# Side-chain edits in a minibinder against a DUF5618 protein

The target was a DUF5618 domain-containing protein from Candidatus Nephrothrix sp. EaCA.

Target sequence: MSTEQRLKLYRKAMRHMDNAAKMLSEKGKEEDGYYQNIKCVRAACGIAYSGLLLATECYLEMKGQPLVRKKGRRLKITQYTENLAQADSKALPYFNAAYHLLRLDGYYEGLNNAAALKAGFDSAMEIFKRIAPRGVSRSKKLNG

Starting minibinder sequence: MTAAELFKRIGSPKEARFYAYNILYLREKGYNVPDDNIEFAEDWMRKNGQDPDDVEIYKGYMESPYDQNYQ

The predicted pose of the binder on its target:
């Protein structure tokens, strides 16, 4: 994957996170630390989970541990976590927490505790932070 | 605060299963996994009446072709 293709993937992933956060803030109807609009919670968390997977794909490309799709099979979550363990095991707990809080708790179970969902978003953003410092440091705009 | 530390604070048995099983699954496959994450995962299994030495518990869960976390 080219540097340009990785940057497009990163931006798409970030748009997913931004859209999910905006959806919760505008439609989630948080009251006393709990979102009241459960359909919104489930949808936003699904979108954020997709953002996590896209960001992780981007990061793995950067680290030389790209995801490899087997013929006729969709990617499994263990492919993401195995490649992360190889590429950067310190990122692994953040991926695992984000997966659990966003996909399992938020999307499937409709967990509406705002602090828990924020922890899921924050955990996912740790993957983005690992991409962004390298992307920023490679920019020629400041030097040019 | 690490994700592991945060997860401990807000965790319930259900909320930590994937985290615990994935950590032990990766160790079993020979990946380098942080020691504090292993300690958390083994403790979680024991608190849920499960033997962390029973590889088939977390291996079966993690190798499911479908997301069986909500069964």
């Amino acid at each position: 994957m080219s540097t340009e293709q990785r940057l497009k993937l990163y931006r798409k992933a970030m748009r997913h996170m931004d859209n999910a956060a905006k959806m919760l803030s505008e439609k989630g109807k948080e009251e006393d630390g709990y979102y009241q609009n459960i359909k919104c919670v489930r949808a936003a968390c699904g979108i954020a989970y997709s953002g996590l997977l896209l960001a992780t794909e981007c990061y793995l490309e950067m680290k030389g541990q790209p995801l490899v799709r087997k013929k006729g099979r969709r990617l499994k979550i263990t492919q993401y976590t195995e490649n992360l363990a190889q590429a950067d095991s310190k990122a692994l707990p953040y991926f695992n927490a984000a997966y659990h809080l966003l996909r399992l708790d938020g999307y499937y179970e409709g967990l509406n505790n705002a602090a828990a969902l924020k922890a899921g978003f924050d955990s996912a953003m740790e993957i983005f932070k690992r991409i962004a410092p390298r992307g920023v440091s490679r920019s020629k705009k400041l030097n040019g | 605060m690490t994700a592991a530390e945060l997860f401990k604070r807000i965790g319930s048995p259900k909320e930590a299963r994937f985290y615990a099983y994935n950590i032990l699954y990766l160790r079993e496959k020979g990946y380098n996994v942080p020691d504090d994450n292993i300690e958390f995962a083994e403790d979680w299994m024991r608190k849920n009446g499960q033997d962390p030495d029973d590889v088939e518990i977390y291996k079966g869960y993690m190798e499911s072709p479908y997301d069986q976390n909500y069964q």

However plausible, the structures and binding effects described here were predicted, not measured.

## 1. M62T

With M62T, in the binder's fourth helix, the variant was expected to be a weaker binder than the starting design, which remained the baseline. A flexible methionine gave way to a short, branched threonine. Neither design could be placed reliably on the target, so no contact explained the difference.

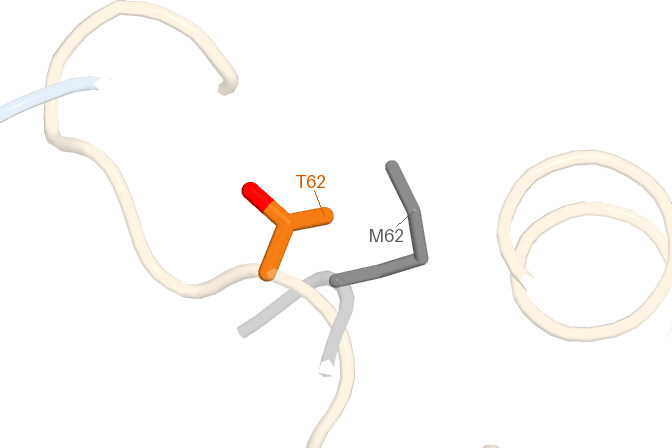
M62T, with the old binder laid onto the new pose; close-ups show old side chains in gray, new ones in orange and target residues in blue, though none is near enough here. These views use one predicted model apiece and draw its polar contacts as dashes; the discussion ignores those that don't recur across predictions.

## 2. M1E/F7Y

The pair M1E/F7Y improved the modelled interface greatly and became the baseline. The binder now adopted a defined pose, with Tyr7 of its first helix against target Ala97, while Glu1 at its amino terminus found no steady partner. Tyrosine keeps the aromatic ring and adds a hydroxyl, but the gain could not be assigned to either edit alone.

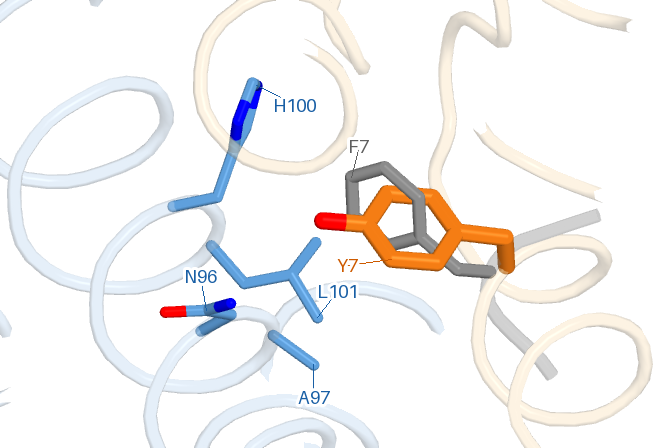
F7Y beside target Asn96, Ala97, His100 and Leu101.

## 3. Y31K

Y31K was expected to give a far weaker binder and was not kept. In the baseline, the binder's loop residue Tyr31 lay against Glu82, Ala85 and Gln86 on a target helix. Lysine might have paired with Glu82, yet the variant had no dependable placement, suggesting that a broad ring suited this surface better than a positive charge.

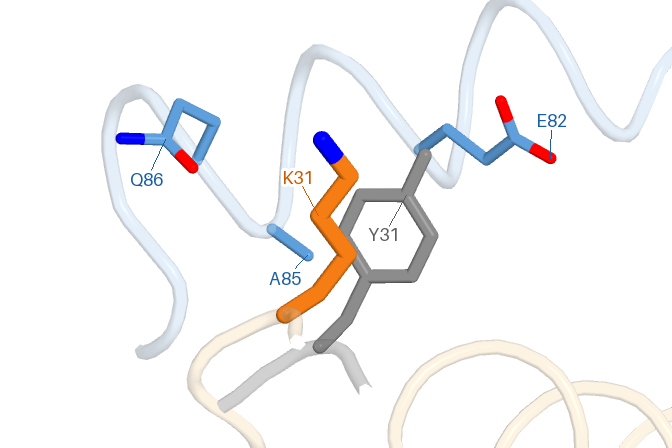
Y31K with target Glu82, Ala85 and Gln86.

## 4. Y31R/N37F

Under Y31R/N37F the modelled interface deteriorated sharply, and the baseline stood. The binder again lost its Tyr31 ring, along with Asn37 in the third helix, which had only grazed target Pro93. No reliable pose remained. This agreed with a preference for tyrosine over a flexible cation at position 31, although the new phenylalanine may have contributed.

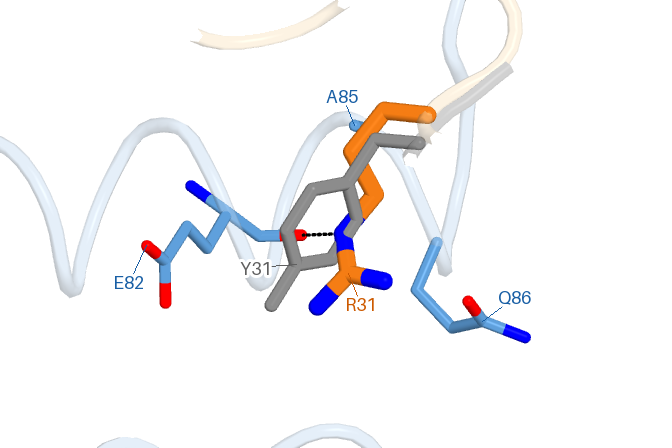
Y31R with target Glu82, Ala85 and Gln86.

## 5. I23W/Y70E

The variant I23W/Y70E was expected to be a much weaker binder and was set aside. Ile23, in the binder's second helix, had rested on target Leu92, and Tyr70 in its tail had lain along target Arg74 and Lys76, its backbone hydrogen-bonded to Arg103. The pose became uncertain, perhaps through crowding by tryptophan, loss of the tyrosine ring, or both.

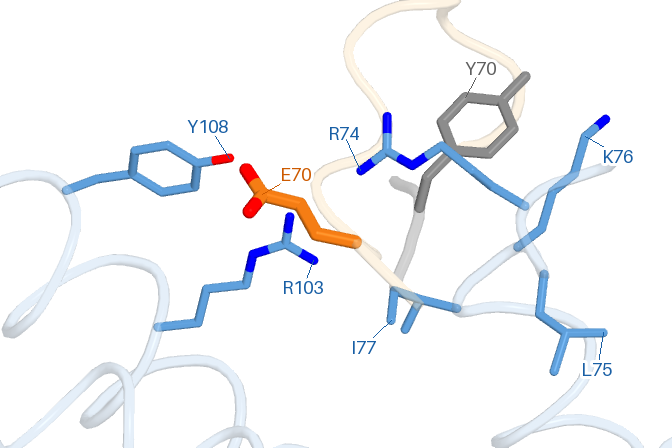
Y70E, laid onto the earlier design's pose, near target Arg74, Lys76 and Arg103.

## 6. L6D/I10L

Combining L6D/I10L made the modelled interface deteriorate severely, and neither edit was retained. In the binder's first helix, Leu6 had touched target Tyr94 and Ile10 had touched target Leu101. The variant could not be positioned with confidence. Aspartate at a hydrophobic contact was a plausible cause, but the altered branching at position 10 was not examined separately.

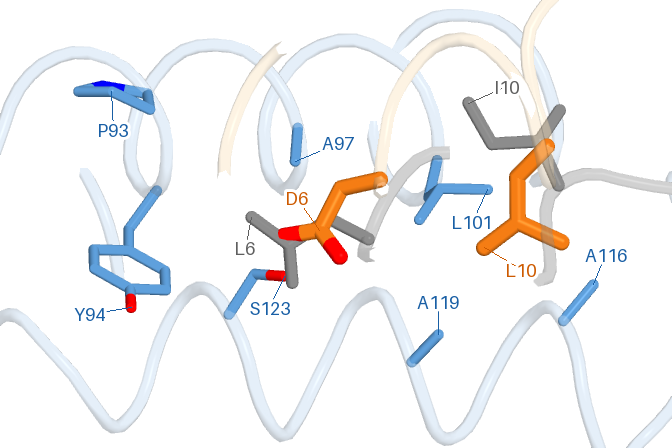
L6D and I10L among target residues including Pro93, Tyr94, Ala97 and Leu101.

## 7. Q71M

With Q71M the modelled interface probably deteriorated, so glutamine stayed. The binder's terminal Gln71 had hydrogen-bonded through its side chain to target Tyr80 and the Leu75 backbone. Methionine kept the main-chain pairing with Leu75 and nestled among target Tyr49, Leu53, Leu75, Ile77 and Tyr80, but lost the side-chain bonds and a backbone bond to Arg74. The added hydrophobic contact apparently did not repay those losses.

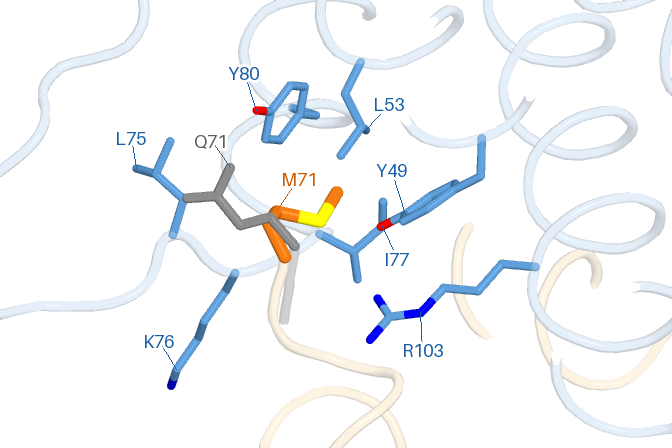
Q71M among target Tyr49, Leu53, Leu75, Ile77 and Tyr80.

## 8. Y25R/Y70E

A far weaker binder was expected from Y25R/Y70E, which was discarded. Tyr25, in the binder's second helix, had leaned on target Thr78, and without it and Tyr70 no trustworthy pose emerged. Both variants containing Glu70 thus fared badly despite the target's nearby positive charges. This hinted that the ring mattered, though Y70E was never made alone.

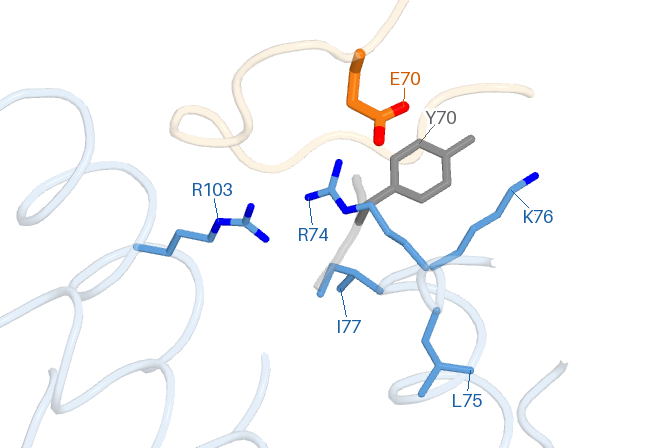
Y70E, superimposed on the earlier design's pose, with target Arg74, Leu75, Lys76, Ile77 and Arg103.

## 9. Q68D

Q68D caused a large deterioration of the modelled interface and was dropped. Gln68, in the binder's tail, had contacted target Leu104 and Tyr108 while its backbone hydrogen-bonded to Tyr99. With aspartate the binder had no settled placement. A shorter, charged side chain would plausibly reach these neighbours less well and cost more to remove from water.

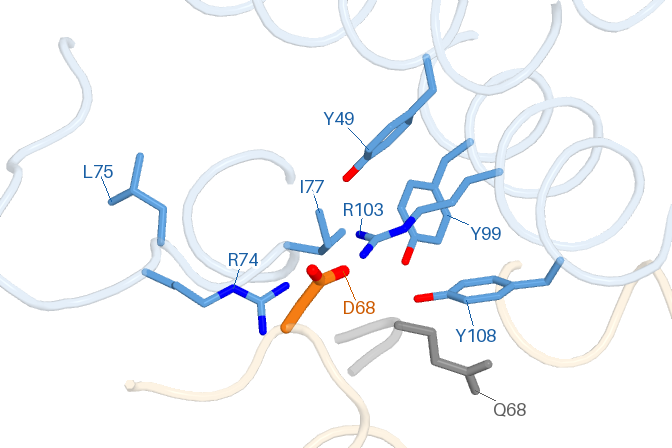
Q68D, laid onto the earlier design's pose, near target Tyr99, Arg103 and Tyr108.

## 10. E15A

The E15A variant was expected to be a far stronger binder, and the baseline became M1E/F7Y/E15A. Glu15, in the binder's second helix, had made a backbone hydrogen bond to target His100 but held its negative charge near target Asp105. Alanine sat against His100, presumably relieving that repulsion.

Nearby, binder Tyr7 gained hydrogen bonds to the backbone of target Pro93 and Ala97, and the backbone of binder Lys14 now bonded to His100. Binder Phe18 lost contact with target Ile77.

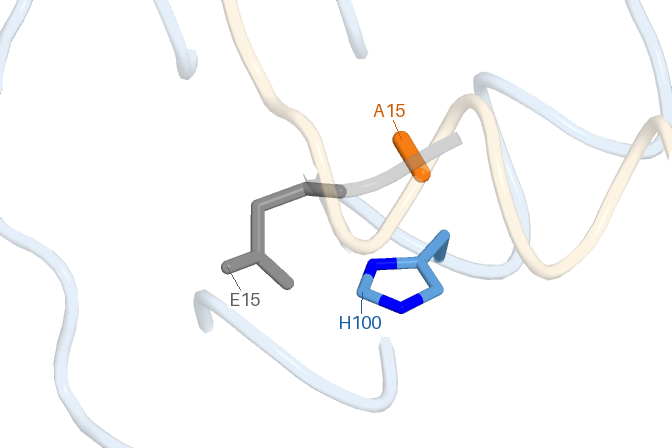
E15A beside target His100, with the old binder laid onto the new pose.

## 11. Y7W

After Y7W the modelled interface deteriorated greatly, and Tyr7 was retained. The tyrosine had both rested on target Pro93 and Ala97 and hydrogen-bonded to their backbone, whereas tryptophan made no lasting contact. Binder Tyr19 and Met62 also parted from target Leu92 and Thr78, respectively. The larger ring, lacking a hydroxyl, seemed unable to reproduce the fit.

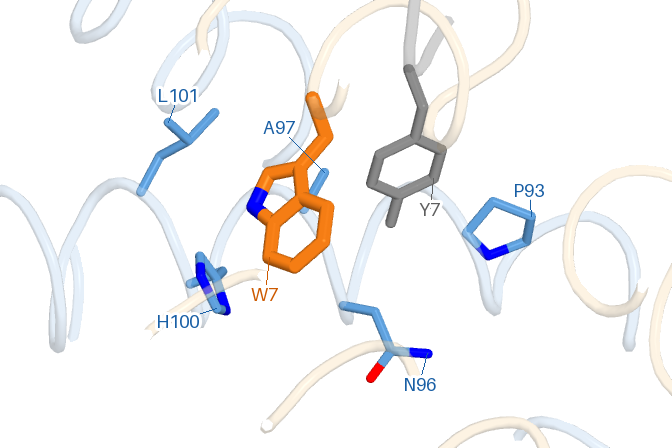
Y7W with target Pro93, Asn96, Ala97, His100 and Leu101.

## 12. K29Y

K29Y was expected to yield a much weaker binder and was not adopted. Lys29, in the binder's second helix, had formed a salt bridge with target Glu82, and tyrosine found no consistent partner in its place. The position appeared to depend on a positive charge carried on a long side chain.

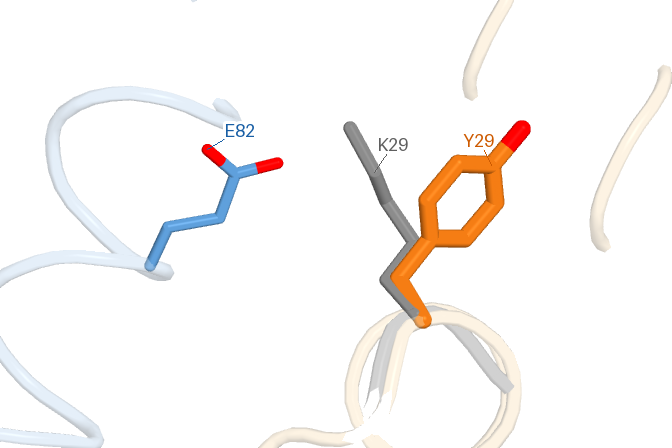
K29Y beside target Glu82.

## 13. N22S

N22S left the modelled interface about as good as before, and the baseline kept Asn22. From the binder's second helix, asparagine had touched target Thr81 and hydrogen-bonded to both Thr81 and Asn96. The smaller serine preserved only the bond to Asn96, suggesting that this residue's link to Thr81 was dispensable.

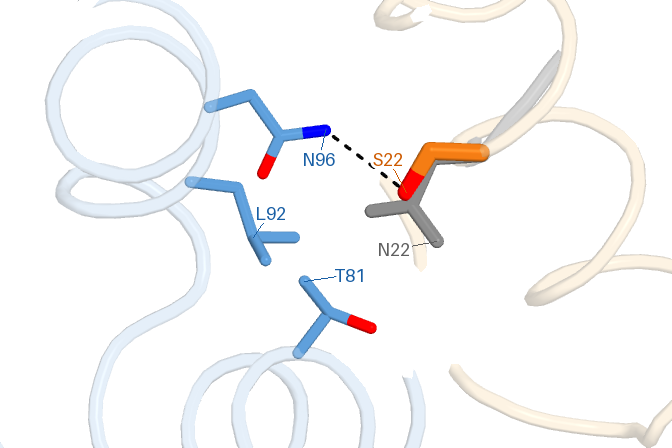
N22S with target Thr81, Leu92 and Asn96.

## 14. L26F

The edit L26F brought a steep deterioration of the modelled interface and was rejected. Leu26, in the binder's second helix, had fitted against target Thr81, Glu82 and Leu92; phenylalanine exchanged Leu92 for Ala85. Binder Lys14 and Asn22 lost their hydrogen bonds to target His100 and Asn96, and binder Tyr25 left target Thr78. The bulkier ring may have unseated the helix.

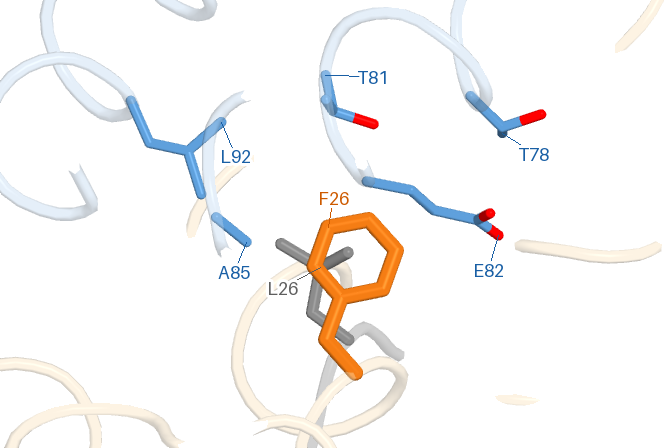
L26F among target Thr78, Thr81, Glu82, Ala85 and Leu92.

## 15. D67E

With D67E the design was expected to be a weaker binder, so Asp67 stayed. Either acid at this position in the binder's tail formed salt bridges with target Arg74 and Arg103 and a hydrogen bond to Tyr108. Elsewhere, binder Tyr31 lost a hydrogen bond to target Glu82, while binder Phe18 regained target Ile77. The unchanged local contacts did not explain the decline.

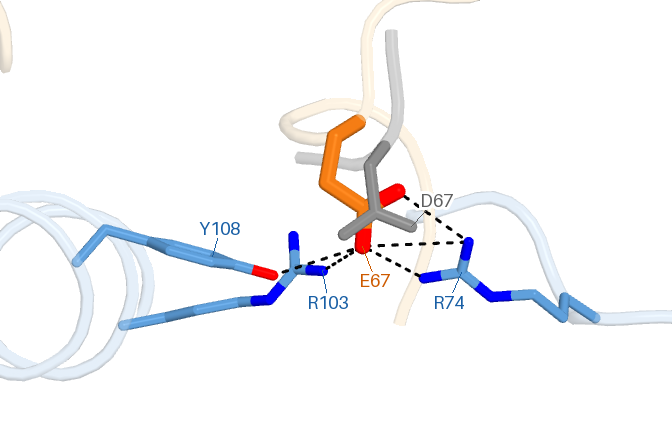
D67E with target Arg74, Arg103 and Tyr108.

## 16. N32L

N32L made the modelled interface deteriorate and was not carried forward. Both asparagine and leucine in this binder loop merely brushed target Ala85 and Ser89. However, binder Tyr31 lost its hydrogen bond to target Glu82, and binder Asp67 lost its salt bridge to target Arg74 and backbone bond to Arg103. How the edit produced these changes was unclear.

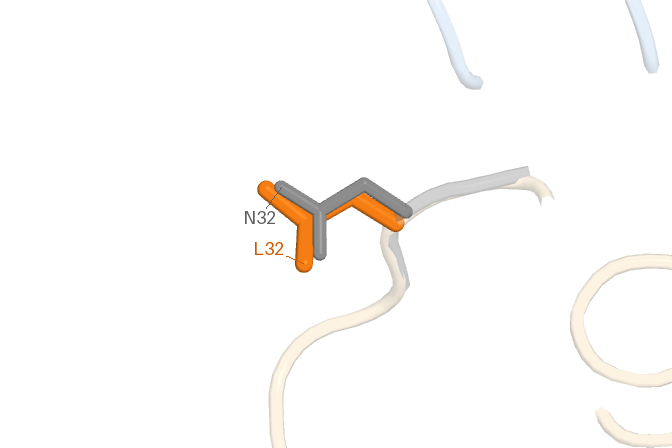
N32L, with no target residue close enough to be drawn.

## 17. A15L/N32V

Together, A15L/N32V were expected to make a far weaker binder, leaving the baseline unchanged. Leu15 reached target Ala97 as well as His100, and Val32 only skimmed Ala85. Binder Ile10 and Lys14 gained packing against target Ala119 and His100, but Tyr7 lost its hydrogen bond to Ala97, and Asp67 suffered the same losses as with N32L. Bulk at position 15, loss of Asn32, or both could have been responsible.

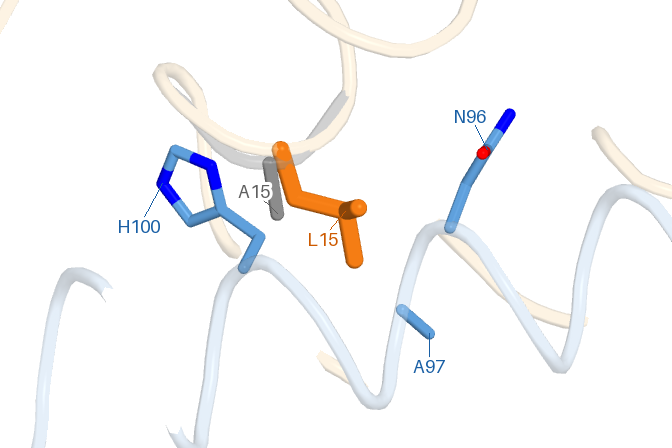
A15L beside target Asn96, Ala97 and His100.

## 18. Y19H

With Y19H the modelled interface improved, and the edit joined the baseline. His19, in the binder's second helix, kept the tyrosine's contacts with target Leu92, Pro93 and Asn96 and added a hydrogen bond to Asn96. Binder Phe18 and Ile23 also came against target Ile77 and Leu92, respectively. The smaller polar ring may have let the helix settle more closely.

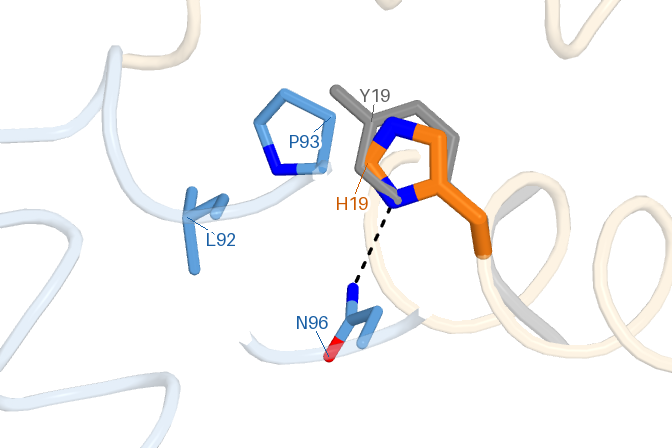
Y19H with target Leu92, Pro93 and Asn96.

## The final design and the target's preferences

The best design overall carried M1E/F7Y/E15A/Y19H. It had a confidently modelled interface and was expected to be a far stronger binder than the start.

Final sequence: ETAAELYKRIGSPKAARFHAYNILYLREKGYNVPDDNIEFAEDWMRKNGQDPDDVEIYKGYMESPYDQNYQ

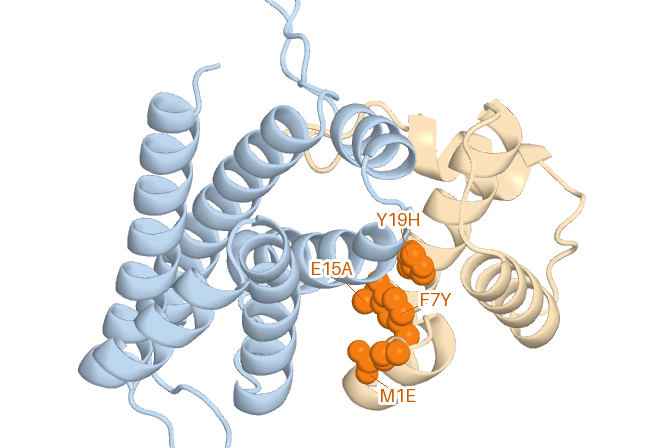
The final complex, with the target in pale blue, the binder in pale orange and side chains that differ from the start as orange spheres.

Along the target helix bearing Pro93, Asn96, Ala97 and His100, the predictions favored closely fitted binder side chains: tyrosine at position 7 to bond to the backbone, a small, uncharged alanine at 15 near target Asp105, and histidine at 19 to bond to Asn96. Position 22 accepted asparagine or serine. Around target Glu82, they favored leucine at 26, a salt-bridging lysine at 29 and tyrosine at 31, followed by asparagine at 32.

In the binder's tail, the predictions favored aspartate at 67 facing target Arg74 and Arg103, glutamine at 68, and probably a hydrogen-bonding glutamine at 71. Binder Leu6, Ile10, Ile23, Tyr25 and Tyr70 supplied further packing, although they were changed only in pairs. The predictions argued against acids at 15 and 68, larger side chains at 7, 26 and 67, a cation at 31, and hydrophobic replacements at 32.